Mutating a minibinder against a Nocardioides acetyltransferase

Our target is a GNAT superfamily N-acetyltransferase from Nocardioides, or possibly one domain of it: MDAMVVRNLRPGDEQAVAALVASCSEECLRDRFFGVVADPVARLAAQVREAVWEGCATAAFGYGDVMVALAVGLPDRSGTTWDLGLLVCDEWQGVGVGTLLLHRLVSEAESAGALPVALVEAANARARRLARRLHRSRRGCSLRVEIA

Our starting binder has 67 residues: MDLLDLIEFEEGVELLSVEDDGDFIVVEFRVGRKRWEIEVPKSFIATIILPPGKSENDVEIILRRRR

A model of the two together, with the target as the first chain:
């Protein structure tokens, strides 16, 4: 219960998103997608399938290899920017896992020569605080945060 | 307070620096030719592992909660 494994995802790992979605509250999922989506499992799995080849996906796995947090970075058509998304199950919010995953994605985007971009709702104070922390702790952090 | 108590490395992982950043430590390390930088919450102890037979891109970070 006290341990997690953080690693980059590989092809086939998209199957693990179902457990993450199942452990998230409706509110948590609504925050991630900026509203209600019909099939969050399918949508996240598709993002992971694309990210393992075209960008980066990284995740935290808890007891029983259950995914508890997921960060994906997906390039735009030109490869100039990466759109970043983060989902942390409710039980594991507020302990720094999201920061660690996002930090990793920002580094990967920078290594690819791309500008990492995260779209954040103004009402999502947790996400806004996380973004401010990344800018404060990283000299030269290139993460661009766009407020919706 | 010894920041090195919060981080462990297995063979193949070279620690470059550890810096105190309040509720987090910032850890820089190298595996092969790849340099990594991560933030680890001080509520955890982190073990950096390169699993056998894996490339430098397959580094795993095991986080265990501190008491």

Let's look at the site. Binder residues I61 and L63 pair, backbone to backbone, with a strand near the target's N terminus. Nearby, binder F44 rests against target M4, W92 and V95. Another binder strand, including residues 34 to 41, meets a helical surface that presents target H103, R104, E108 and R133. These structures are models, and every effect on binding is a computed estimate that has not been tested experimentally. We compare each mutant with the best so far, which we call the working design.

1. The W36Y variant of the binder is predicted to keep its affinity. Tryptophan lies against target R104, whereas the smaller tyrosine only grazes R104 and E108. A new backbone hydrogen bond between binder V59 and target R104 may compensate. We keep W36.

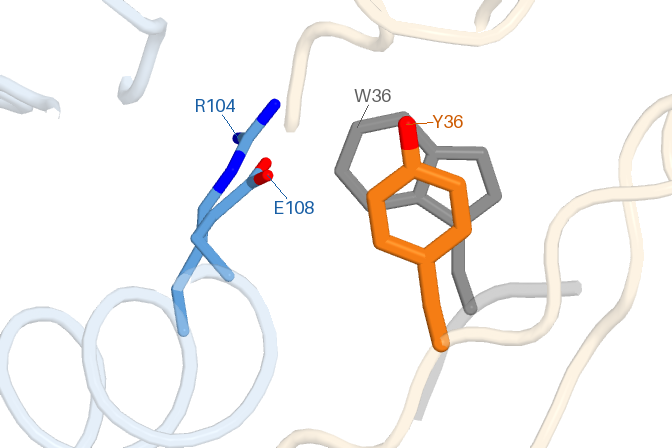
W36Y near target R104 and E108, with the old side chain gray, the new one orange and target residues blue. The close-ups each come from a single predicted structure, whose polar contacts are dashed; a bond that most other predictions lack is treated as absent in the text.

2. With E37D in place, the binder appears in the models to outbind the working design. Glutamate lies against target H103, shares a backbone hydrogen bond with it and forms a salt bridge with target R138. Aspartate trades these for a hydrogen bond to target S107, so perhaps the shorter side chain fits better here. We carry E37D forward.

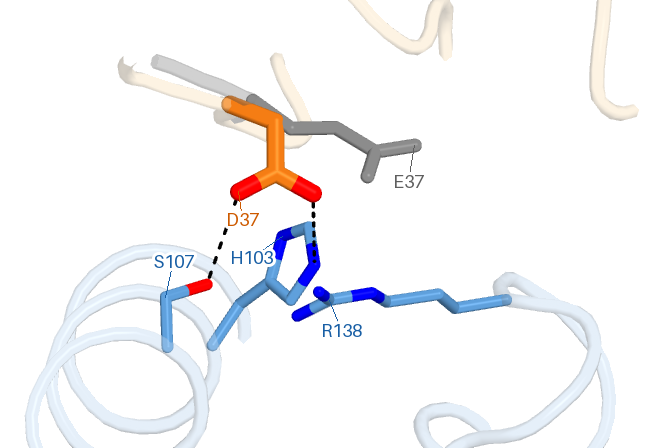
E37D with target H103, S107 and R138.

3. With I62M, the predicted grip on the target is about the same. Although this position lies in the pairing strand, both side chains only brush target M4 and V5, which may be why the exchange matters little. I62 stays.

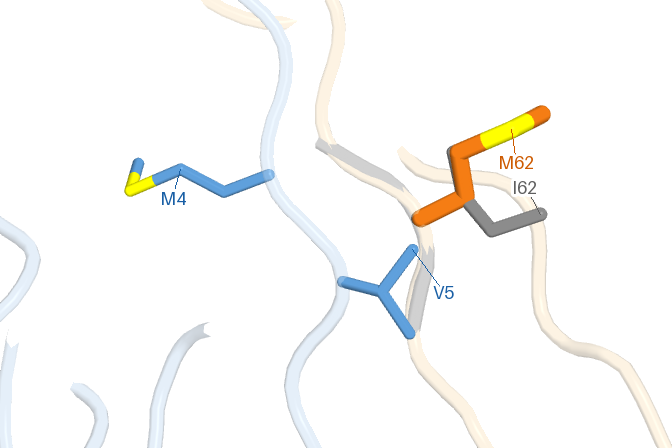
I62M beside target M4 and V5.

4. Swapping in F44T is expected to leave us a weaker binder. The phenyl ring sits against target M4, while the small, polar threonine finds no lasting partner. New contacts elsewhere, including a salt bridge from binder R67 to target D2, apparently cannot replace that hydrophobic packing.

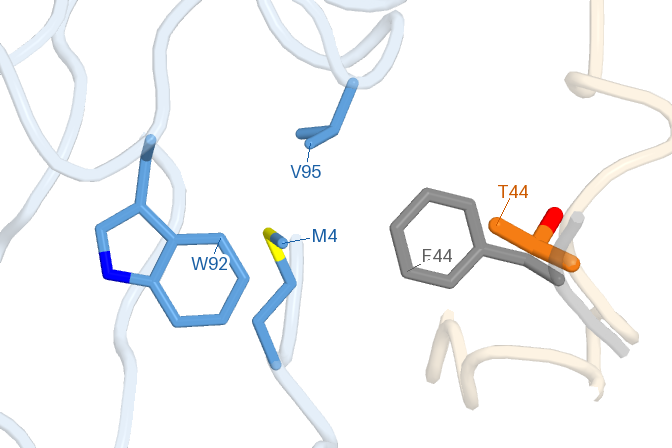
F44T with target M4, W92 and V95.

5. The I62F mutant holds its predicted affinity. Isoleucine skims target M4 and V5, and phenylalanine skims A3 and M4 just as lightly. Binder L63 gains packing against target M4, but with no clear benefit, so we keep I62.

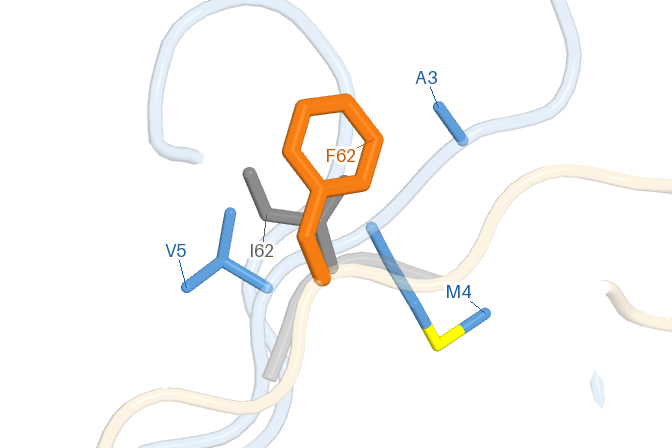
I62F beside target A3, M4 and V5.

6. With F44K in place, the binder is predicted to fall far short of the working design. Phenylalanine covers target M4, but the lysine mutant has no reliable modelled placement, so we cannot read its contacts. A charge is plausibly unwelcome on this hydrophobic patch.

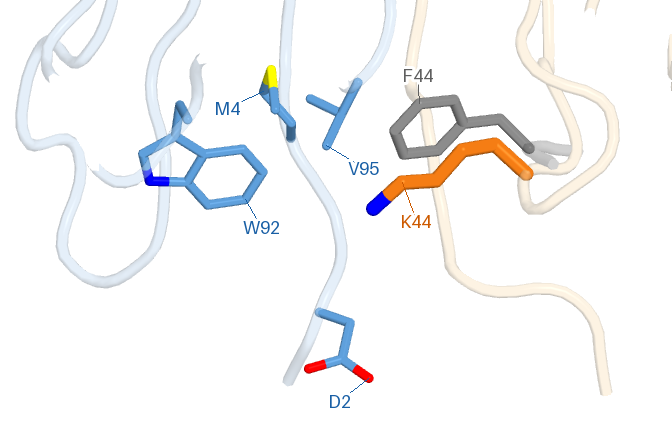
F44K with target D2, M4, W92 and V95.

7. With K34F, the modelled binder grips the target less well. Lysine forms a salt bridge with E108 on the target helix, whereas phenylalanine makes no persistent contact. The lost charge pairing is the likely cost, even though binder L63 gains packing against target M4.

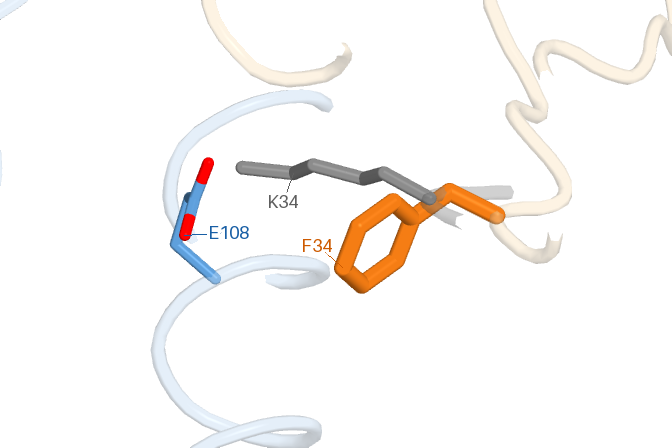
K34F near target E108.

8. Swapping in D37I is expected to give an equally good binder. The hydrogen bond to target S107 gives way to packing against target H103 and R138, while binder V26 and E39 settle against target S137. Packing can apparently stand in for the polar contact, but D37 stays.

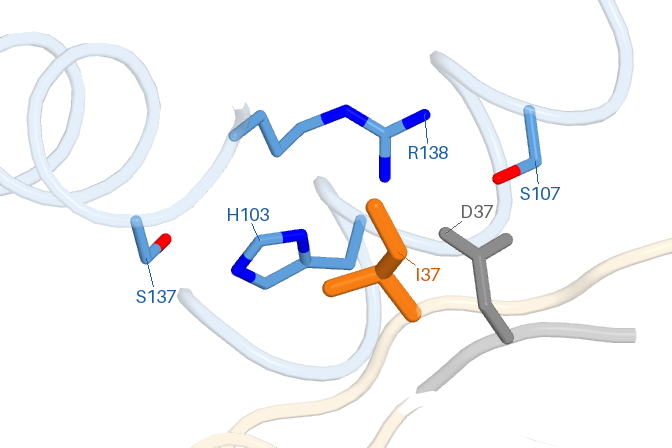
D37I with target H103, S107, S137 and R138.

9. The I61S variant suffers a large loss of predicted affinity. Isoleucine pairs its backbone with target V6 and leans on target R104, while the serine mutant cannot be placed with confidence. Serine has the same backbone groups, so the loss may reflect its smaller hydrophobic bulk and weaker preference for strands.

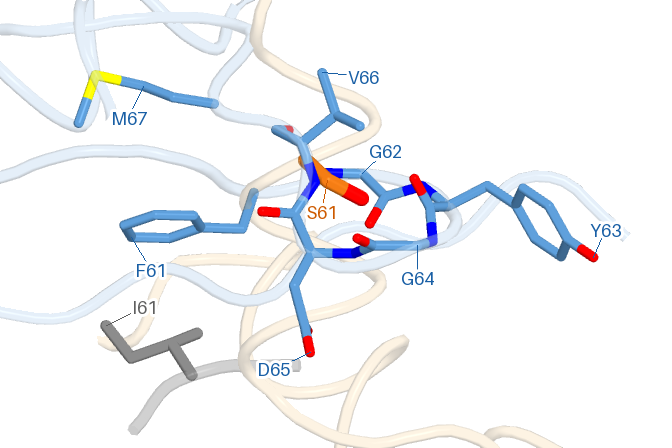
I61S, with the mutant laid onto the earlier design's pose and target residues F61 through M67 drawn.

10. With I7V in place, the binder is computed to outperform the working design. Neither residue, in the binder's first strand, keeps contact with the target. A backbone hydrogen bond appears between binder D21 and target R133, so the effect may be indirect, though the contacts don't tell us how. I7V joins E37D in the working design.

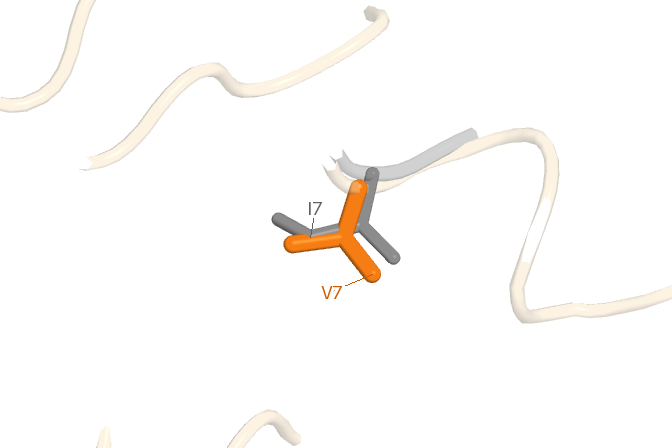
I7V, with no target residue close enough to be drawn.

11. With F44M, the predicted grip weakens. Methionine touches target M4 and V95, just as phenylalanine now does, but binder E39 loses its packing and backbone hydrogen bond with target H103. Perhaps a rigid ring seats the binder better than a flexible chain does.

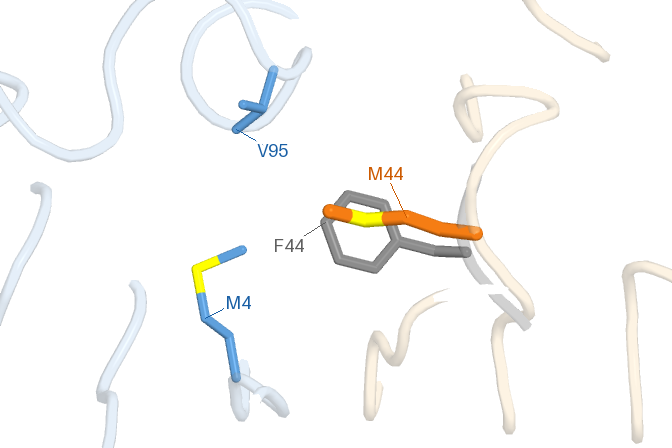
F44M beside target M4 and V95.

12. Swapping in L63Q is expected to leave a far weaker binder. Leucine pairs its backbone with target M4 and nestles against target L100. With glutamine, no trustworthy bound arrangement emerges. A polar amide probably suits this hydrophobic spot between strand and helix poorly.

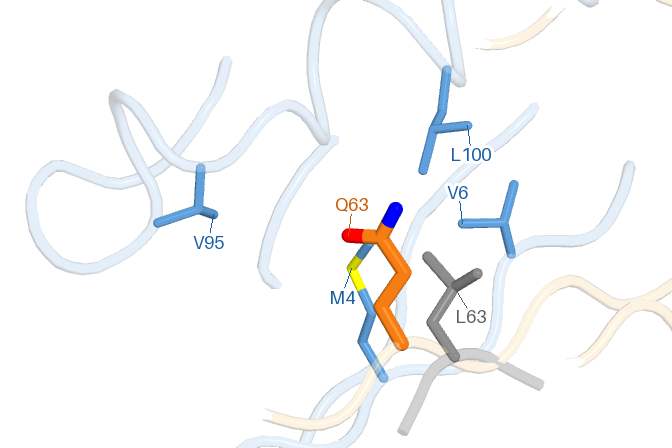
L63Q with target M4, V6, V95 and L100.

13. The S17D mutant is predicted to lose affinity. Serine, in the binder's second strand, hydrogen bonds to target R139. You might expect aspartate to form a salt bridge there, but it holds no stable contact at all. An opposite charge presumably helps only when the geometry allows it.

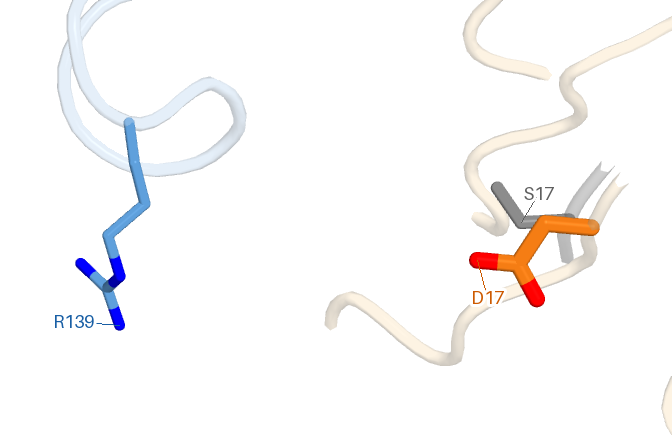
S17D near target R139.

14. With D37E in place, the modelled binder falls far behind the working design. The restored glutamate lies against target H103 but lacks the backbone hydrogen bond that aspartate now makes with it. The direction agrees with the second mutant, although the contacts don't fully explain the larger effect.

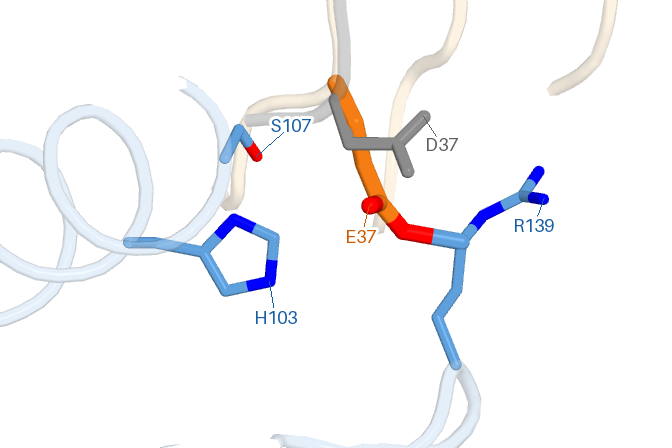
D37E with target H103, S107 and R139.

15. With E39W, the binder is predicted to grip the target far better. Glutamate touches target T99 and H103, forms a salt bridge with R133 and hydrogen bonds to S137. Tryptophan gives up those bonds to R133 and S137, but spreads across target T99, H103, R133, L134 and S137 and hydrogen bonds to H103. Its broad ring probably fills the space between the helices better. Binder L63 loses its packing against target L100, while binder D23 picks up a salt bridge to target R133, and binder D21 and D37 gain hydrogen bonds. We carry E39W forward.

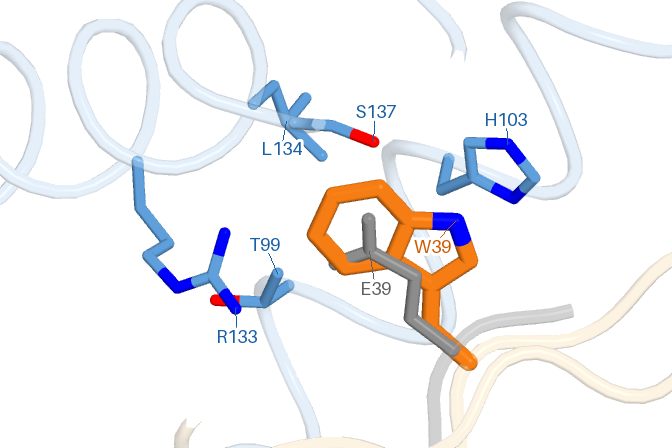
E39W with target T99, H103, R133, L134 and S137.

16. Swapping in F44N is expected to make the binder much weaker. The ring's packing against target M4 and V95 disappears, and the polar asparagine makes no lasting contact. Binder D21 and D23 also lose their salt bridges to target R133 as other contacts form, suggesting that the whole binder shifts. We keep F44.

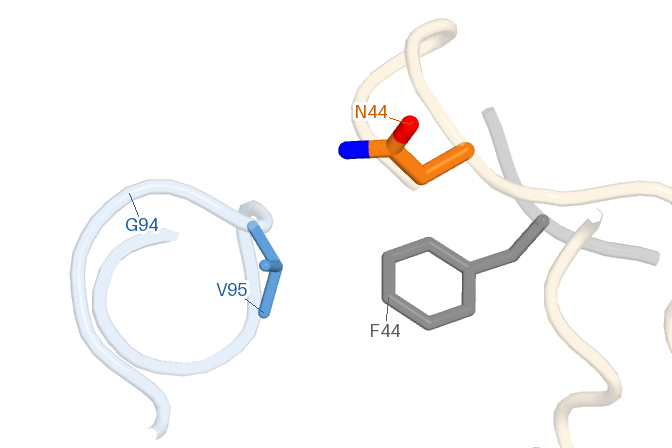
F44N, with the old binder laid onto the new pose and target G94 and V95 drawn.

The best design overall carries I7V, E37D and E39W, and is predicted to bind far better than the start, with a confidently modelled interface: MDLLDLVEFEEGVELLSVEDDGDFIVVEFRVGRKRWDIWVPKSFIATIILPPGKSENDVEIILRRRR

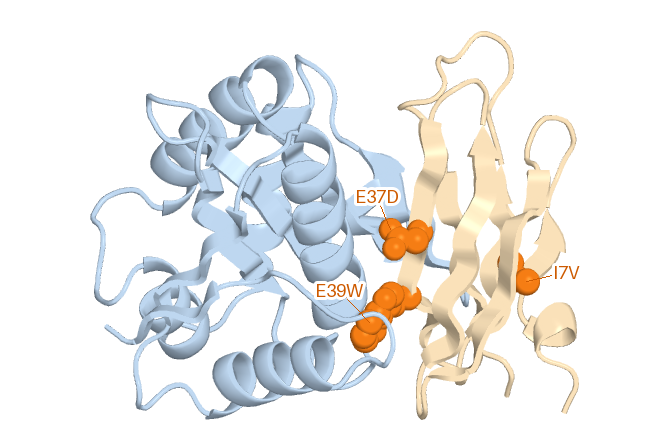
The final complex, with the target pale blue, the binder pale orange and the side chains that differ from the start as orange spheres.

So what does this target want? Along its N-terminal strand, the predictions favor backbone pairing supported by hydrophobic side chains at binder positions 61 and 63, while position 62 tolerates other hydrophobic residues. Against target M4 and V95, they favor phenylalanine at binder position 44, where even methionine falls short.

Against the target's helices, the predictions favor a broad tryptophan at binder position 39, aspartate or isoleucine at 37, and lysine at 34 to meet target E108. Acidic binder residues D21 and D23 complement target R133, although neither is tested by mutation. Away from the interface, valine is preferred to isoleucine at binder position 7. In the binder, the predictions argue against polar replacements at 44, 61 and 63, glutamate at 37, aspartate at 17, and trading the charge at 34 for an aromatic ring.